# Designing a minibinder against a DUF3368 domain-containing protein

The site on this DUF3368 domain-containing protein, from the DPANN group, mixes aromatic and aliphatic side chains with serines, charged groups and exposed backbone. A binder has to cover the greasy parts without stranding polar atoms away from water.

Target sequence, possibly one domain of the protein: MIISNSSPIIVLGKLGRLDLLKKCCGTVIVPAHVRAEILKKEGAVETLAFQKAVQEKWVLVERVSVHKNLQTSKIGKGEKEAISLAHKKKLVLLLDDDVARSYASMLNVEAHGTLFILYRSHAKKIITKNEAKHLLDTMISQGFYLSTEVYARFIETL

Starting binder, 66 residues: MTREEIVELAMKKIAEAGDEELESTYEEVMQDMAKKGLDIDDKVKVYLFYKNEERKRYGIDWQDVF

Co-folded model of the target and the binder:
Amino acid sequence: MIISNSSPIIVLGKLGRLDLLKKCCGTVIVPAHVRAEILKKEGAVETLAFQKAVQEKWVLVERVSVHKNLQTSKIGKGEKEAISLAHKKKLVLLLDDDVARSYASMLNVEAHGTLFILYRSHAKKIITKNEAKHLLDTMISQGFYLSTEVYARFIETL
Amino acid sequence: MTREEIVELAMKKIAEAGDEELESTYEEVMQDMAKKGLDIDDKVKVYLFYKNEERKRYGIDWQDVF
């Protein structure tokens, strides 16, 4: 069971591999603002995949009050809610933005990015090394940013 | 010292720390900032500076990738 921000769901949804979240993490909980962010692109493939996951009841939507220490921070509202919900439930958080992950760390919330899902999917033998590399290359071509150092490090760990 | 001056000094100490003292210097400055009541935004600035220094010296830790 894990909390997720919008980016990991959108990215994996665009890959047609939102199933990897279910297989790696079981139940996924998103805060209300994250659901709202995902639903903005009506009819998009990632939006339809998310809606199906909610209908199938392995993605749950929950409301949360933003943690006091995050009220005035410069991160987005979806990120504030995702960190606050993970802190409240004492659950791991999926979160890609480095600055937002730093705020999670200051609140003792364990956070991982979308690359973590690719890594675990390979480690659990759900996908092959070649498939993990192809998914990563496709994510980058679709606009997912990572530095050349992070790319090289990820490939080394496969 | 002002809040900004405390943050700048913390980052300077981290930048000047030897490789063997980098982590302990970071822990010291974070503890000092907490004692002085600096907020989460200030702590995040120093944390990010420390992670960048760590990356420059040792490369990216795979745990930081994930």

The structures and binding effects described here, however plausible, are computed predictions rather than measurements.

In the starting model, the binder's third helix lies against target S102, Y103, M106 and L107. The loop that follows it, the tail, reaches a second patch around target F116, Y119 and F154. Residues numbered up to 66 are the binder's throughout, and higher numbers are the target's. Each mutant is built from and compared with the parent sequence, the best design up to that point.

## W62F and V65I

In the binder's tail, W62 rests against target Y119 and T157, and V65 against V150, R153 and F154. The mutant outperforms the starting design in silico and becomes the parent sequence. Both new residues keep those partners, although binder F66 loses a backbone hydrogen bond to H112. A smaller ring or a longer branched chain may fit better, but their effects cannot be separated.

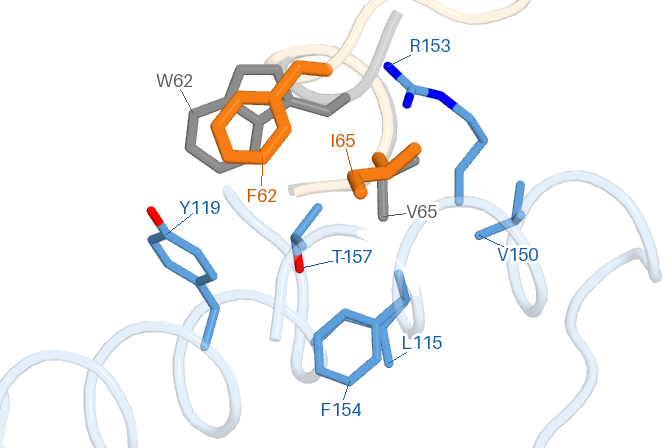
W62F and V65I near target Y119, V150 and F154, with old side chains gray, new ones orange and target residues blue. Here and below, any dashes link polar atoms that lie close in one sampled model; the discussion ignores those that don't recur across predictions.

## K43E, F62Y and I65Y

Binder K43 only grazes target M106, while F62 meets Y119 and T157, and I65 meets V150, R153 and F154. In silico, this mutant underperforms badly and is dropped. It has no reliable modelled placement. Tyrosine may be too bulky at 65, though the charge reversal and the added hydroxyl at 62 could also contribute.

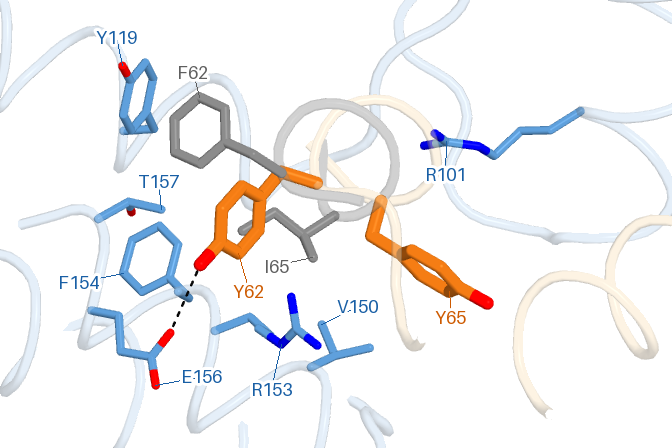
F62Y and I65Y near target Y119, R153 and F154.

## R55W and F66H

R55 forms a salt bridge with target E149. The binder's terminal F66 nestles among L115, F116, Y119 and F154, with its backbone bonded to R101. The pair underperforms by a wide margin in silico, leaving the binding position uncertain. Removing a charge pair and putting a polar ring in a hydrophobic pocket are both plausible costs.

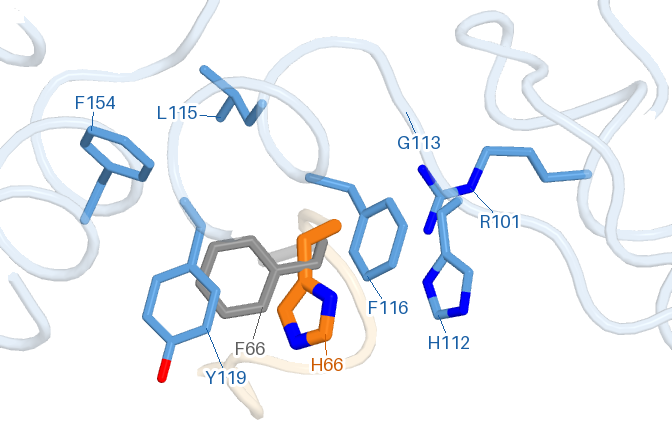
F66H near target L115, F116, Y119 and F154.

## D41E, V44T and I60A

D41 hydrogen-bonds to target Y103, and V44 lies against S102 and Y103. I60 touches E149 and V150 and bonds to R153 through its backbone. The result is severe underperformance in silico, with no trustworthy model of the complex. Alanine probably gives up hydrophobic cover on V150, but both patches are disturbed at once.

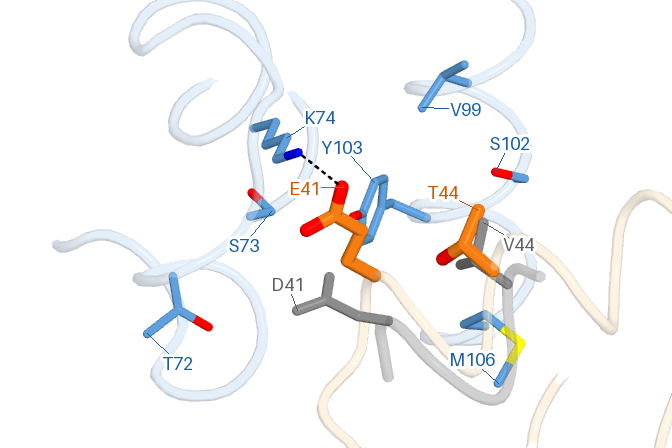
D41E and V44T near target S102 and Y103.

## V44L

This substitution adds one carbon to the valine facing target S102 and Y103. Alone, it makes the mutant underperform the parent sequence heavily in silico. No dependable arrangement emerges, which suggests that the space between the helices is too tight for leucine's longer reach.

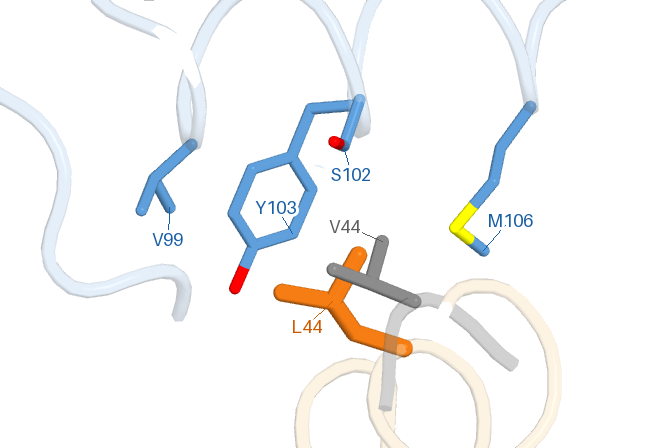
V44L near target V99, S102, Y103 and M106.

## V44T, F62Y and F66L

In the parent sequence, V44 faces target S102 and Y103, F62 faces Y119 and T157, and F66 occupies the pocket of L115, F116, Y119 and F154. The mutant underperforms in silico and is set aside. T44, nearly valine's shape, keeps its contacts, and Y62 adds R153. L66 gains a backbone bond to H112 but no longer reaches L115, so incomplete filling of the pocket may be the cost.

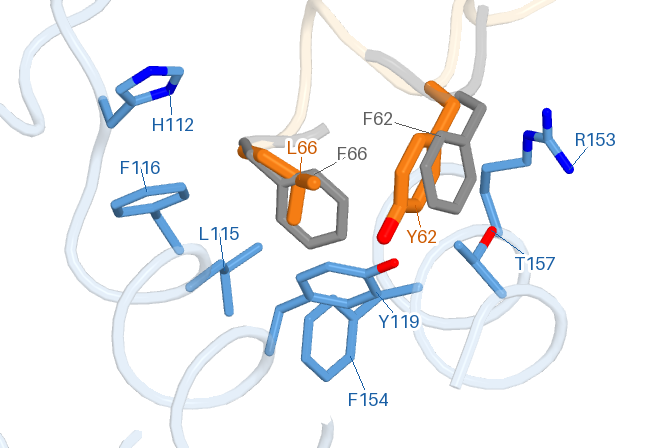
F62Y and F66L near target L115, F116, Y119 and R153.

## I60D, I65L and F66Q

All three original residues are hydrophobic: I60 covers target E149 and V150, I65 covers V150, R153 and F154, and F66 fills the aromatic pocket. Replacing them yields a mutant that greatly underperforms in silico and cannot be placed with confidence. Aspartate could be repelled by E149, and glutamine's amide is probably costly to bury.

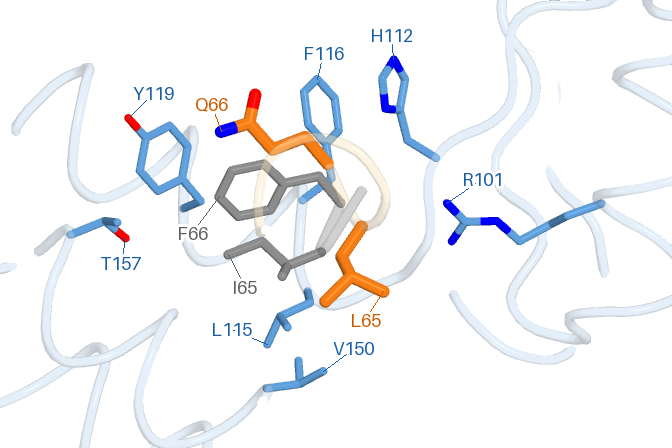
I65L and F66Q near target F116, Y119 and V150.

## I60L, F62W and I65S

Here I60 starts against target E149 and V150, F62 against Y119 and T157, and I65 against V150, R153 and F154. In silico the mutant underperforms sharply. L60 keeps its side-chain contacts but lacks the backbone bond to R153, while W62 adds contact with that arginine. S65 touches only V150, making the lost cover on R153 and F154 a likely cause.

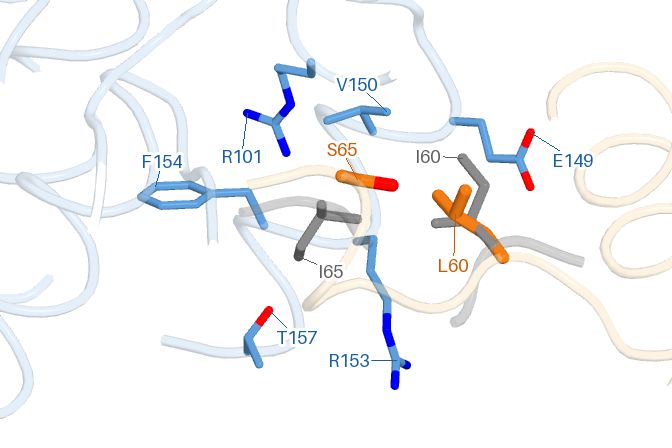
I60L and I65S near target E149, V150, R153 and F154.

## I40T, V44L and F66Q

I40 touches target N69, Y103, M106 and L107, V44 sits by S102 and Y103, and F66 lies in its pocket. This combination underperforms drastically in silico, without a credible binding geometry. V44L had a similar effect alone, so little can be inferred about the other substitutions.

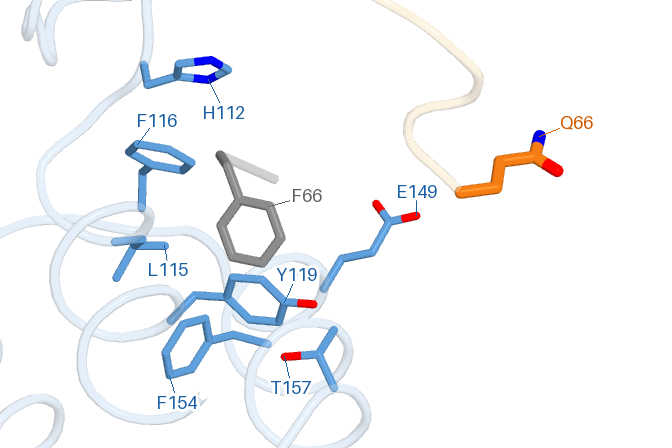
F66Q, laid onto the earlier design's pose, near target L115, F116, Y119 and F154.

## I40E, F62I and F66Q

The parent sequence sets I40 against target N69, Y103, M106 and L107, and the rings of F62 and F66 against Y119 and its neighbours. The mutant strongly underperforms it in silico, and its placement is unresolved. A carboxylate among hydrophobic side chains and the loss of both rings could each be responsible.

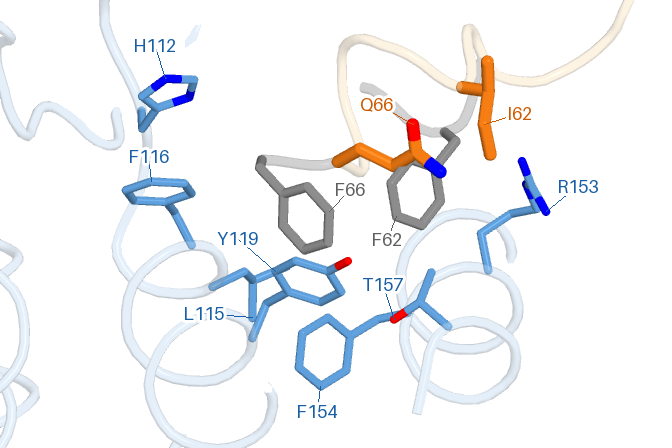
F62I and F66Q, laid onto the earlier design's pose, near target F116, Y119 and T157.

## V44L, F62Y and F66Q

These substitutions replace the valine at target S102 and Y103 and the phenylalanines that share Y119. The mutant underperforms steeply in silico and has no convincing docked structure. V44L could again account for this. Every mutant with Q66 has fared poorly, but always with other changes present.

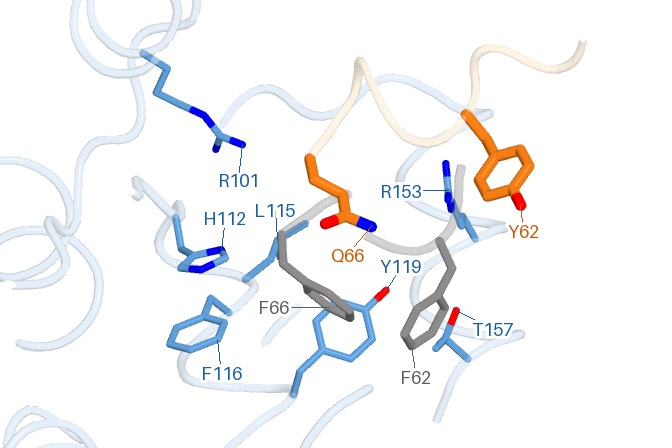
F62Y and F66Q near target F116, Y119 and R153.

## L48Q

L48, on the binder's third helix, touches only target S102. With glutamine there, the mutant outperforms the parent sequence in silico and replaces it. Q48 retains the contact and adds a hydrogen bond to S102. The amide probably helps by giving the serine a polar partner, which leucine cannot do.

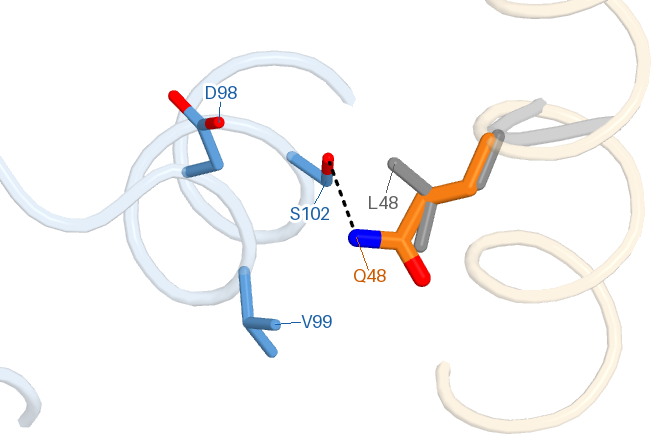
L48Q near target D98, V99 and S102.

## I40W, Y47F and I65M

I40 now lies against target Y103, M106 and L107, Y47 against S102, S105 and M106, and I65 against R153 and F154. A large underperformance follows in silico, so the parent sequence stays. W40 adds N69 and F47 keeps its partners, but M65 loses F154. Elsewhere, V44 gains M106 and F66 gains V150, while M30 leaves M106, I60 leaves V150 and D41 no longer rests on Y103. Tryptophan's bulk may shift the helix, and methionine may anchor the tail less well.

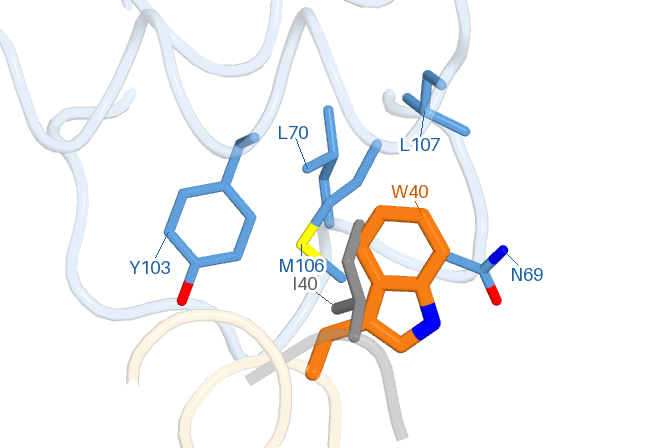
I40W near target N69, Y103, M106 and L107.

## Y58F, I60L and Q63D

Neither Y58 nor Q63 touches the target consistently. I60 contacts E149 and V150, with backbone bonds to E149 and R153. In silico this mutant outperforms the parent sequence, and all three substitutions carry forward.

F58 stays off the target, L60 keeps the side-chain contacts without the backbone bonds, and the backbone of D63 bonds to R101. Binder F62 trades T157 for F116, I40 gains N69, and R55 loses its salt bridge to E149. The tail may be better seated, though no single substitution can take the credit.

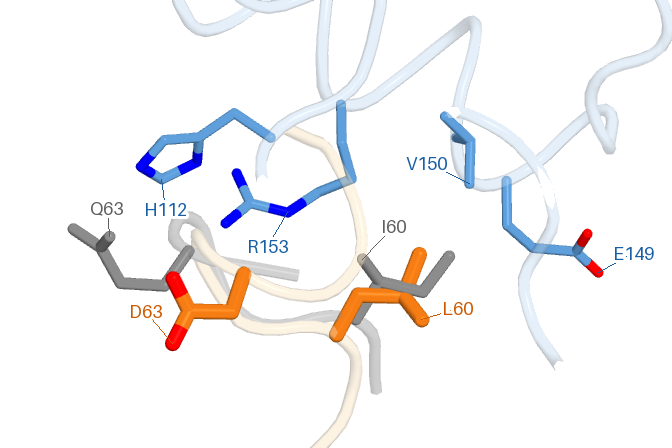
I60L and Q63D near target H112, E149, V150 and R153.

## M11K, Y47K and E54R

Y47 lies across target S102, S105 and M106, whereas M11 and E54 make no lasting target contact. The mutant outperforms in silico and becomes the parent sequence.

K47 keeps the tyrosine's partners and hydrogen-bonds to S105, while K11 and R54 remain off the target. Binder D41 gains a hydrogen bond to S73, Q48 gains one to D98 while resting less closely on S102, and K51 forms a salt bridge with D98. Lysine plausibly suits position 47 by offering both a hydrocarbon stem and a polar tip, but the other substitutions may act indirectly.

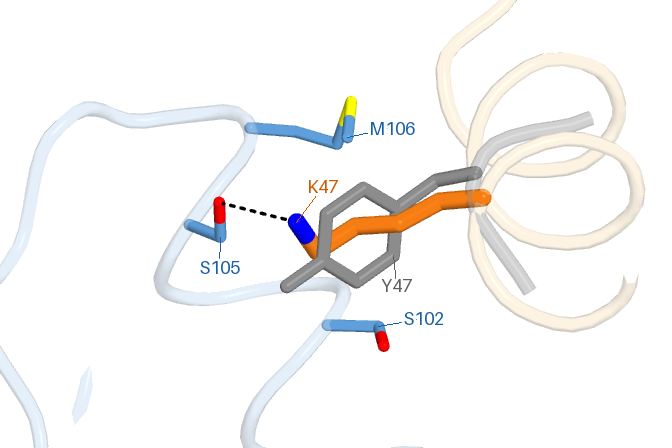
Y47K near target S102, S105 and M106.

## D63L

D63 reaches target R101 through a backbone hydrogen bond. The leucine mutant underperforms in silico and is not kept. L63 has no persistent contact, F62 returns from F116 to T157, and F66 loses its backbone bonds to H112 and G113. A new L60 backbone bond to E149 and an I65 contact with V150 apparently do not compensate. Aspartate may favor a tail shape that presents its backbone to the target.

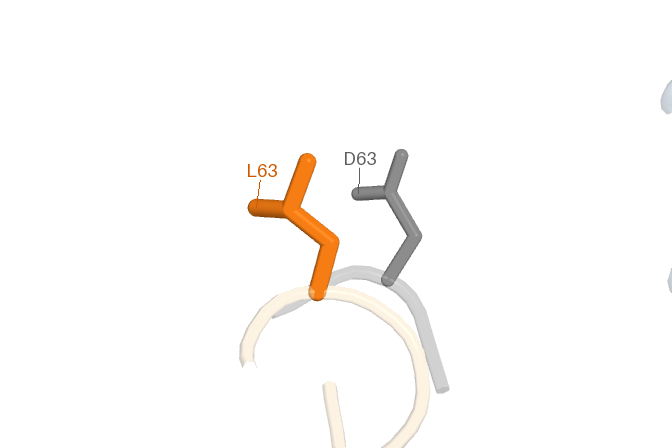
D63L, with no target residue close enough to be drawn.

## D41E and L60I

D41 hydrogen-bonds to target S73 and Y103. L60 contacts E149, V150 and R153, also bonding to R153 through its backbone. Together the substitutions underperform the parent sequence in silico. E41 keeps Y103 but loses S73, and I60 exchanges side-chain contact with R153 for a backbone bond to E149. F62 slips from F116 to T157 and D63 releases R101, so both patches may contribute.

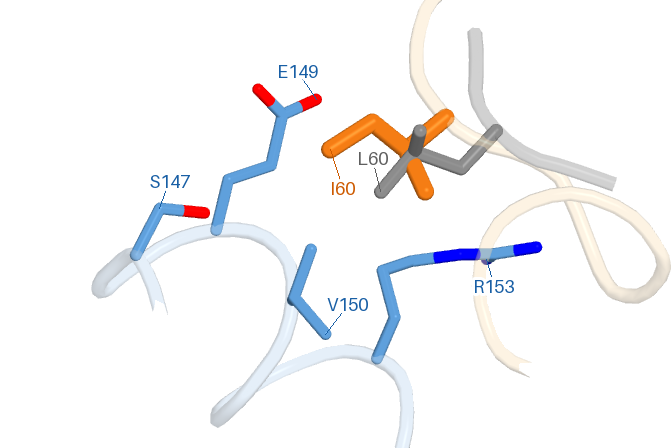
L60I near target S147, E149, V150 and R153.

## Q48K and L60I

Q48 hydrogen-bonds to target D98 and S102 and touches V99, while L60 covers E149, V150 and R153. This mutant underperforms by a large margin in silico. K48 keeps only V99, forming no salt bridge with D98. I60 lacks the backbone bond to R153, and the F62–F116 and D63–R101 contacts vanish again. Since the previous mutant also carried L60I and suffered less, losing the glutamine's bonds probably matters.

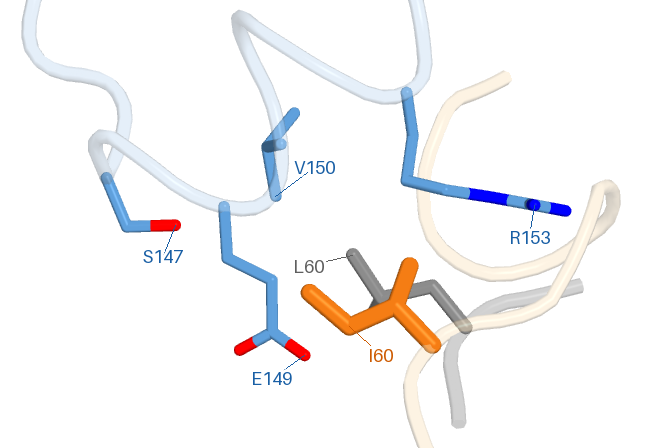
L60I alongside target E149, V150 and R153.

## The resulting design

The best design carries M11K, Y47K, L48Q, E54R, Y58F, I60L, W62F, Q63D and V65I. It far outperforms the starting binder in silico, and its interface is predicted with confidence.

Final sequence: MTREEIVELAKKKIAEAGDEELESTYEEVMQDMAKKGLDIDDKVKVKQFYKNERRKRFGLDFDDIF

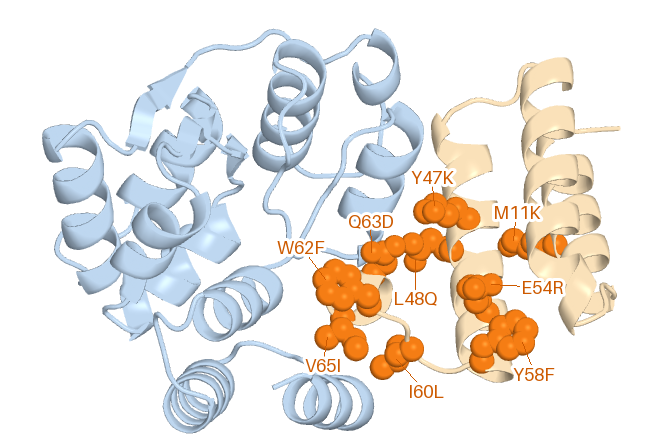
The final complex, with the target pale blue, the binder pale orange and side chains that differ from the start as orange spheres.

## What the target wants from a binder

At the helical patch, the predictions favor compact hydrophobic residues ringed by polar ones. Binder I40 and V44 cover target Y103 and its neighbours, with M30 and K43 on M106. Around them, D41 bonds to S73 and Y103, K47 to S105, Q48 to D98 and S102, and K51 pairs with D98. The clearest single-substitution lessons are to use glutamine over leucine at 48 and to avoid leucine at 44.

In the tail, the predictions favor phenylalanines at 62 and 66 against target F116 and Y119, with F66 also reaching L115 and F154. Aliphatic L60 and I65 cover V150, R153 and F154 between them. Aspartate is preferred over leucine at 63, where it accompanies the tail's backbone bonds to R101, H112 and G113. Polar replacements at 40, 60, 65 or 66, and large rings at 40 or 65, are best avoided, although that evidence comes from combined substitutions.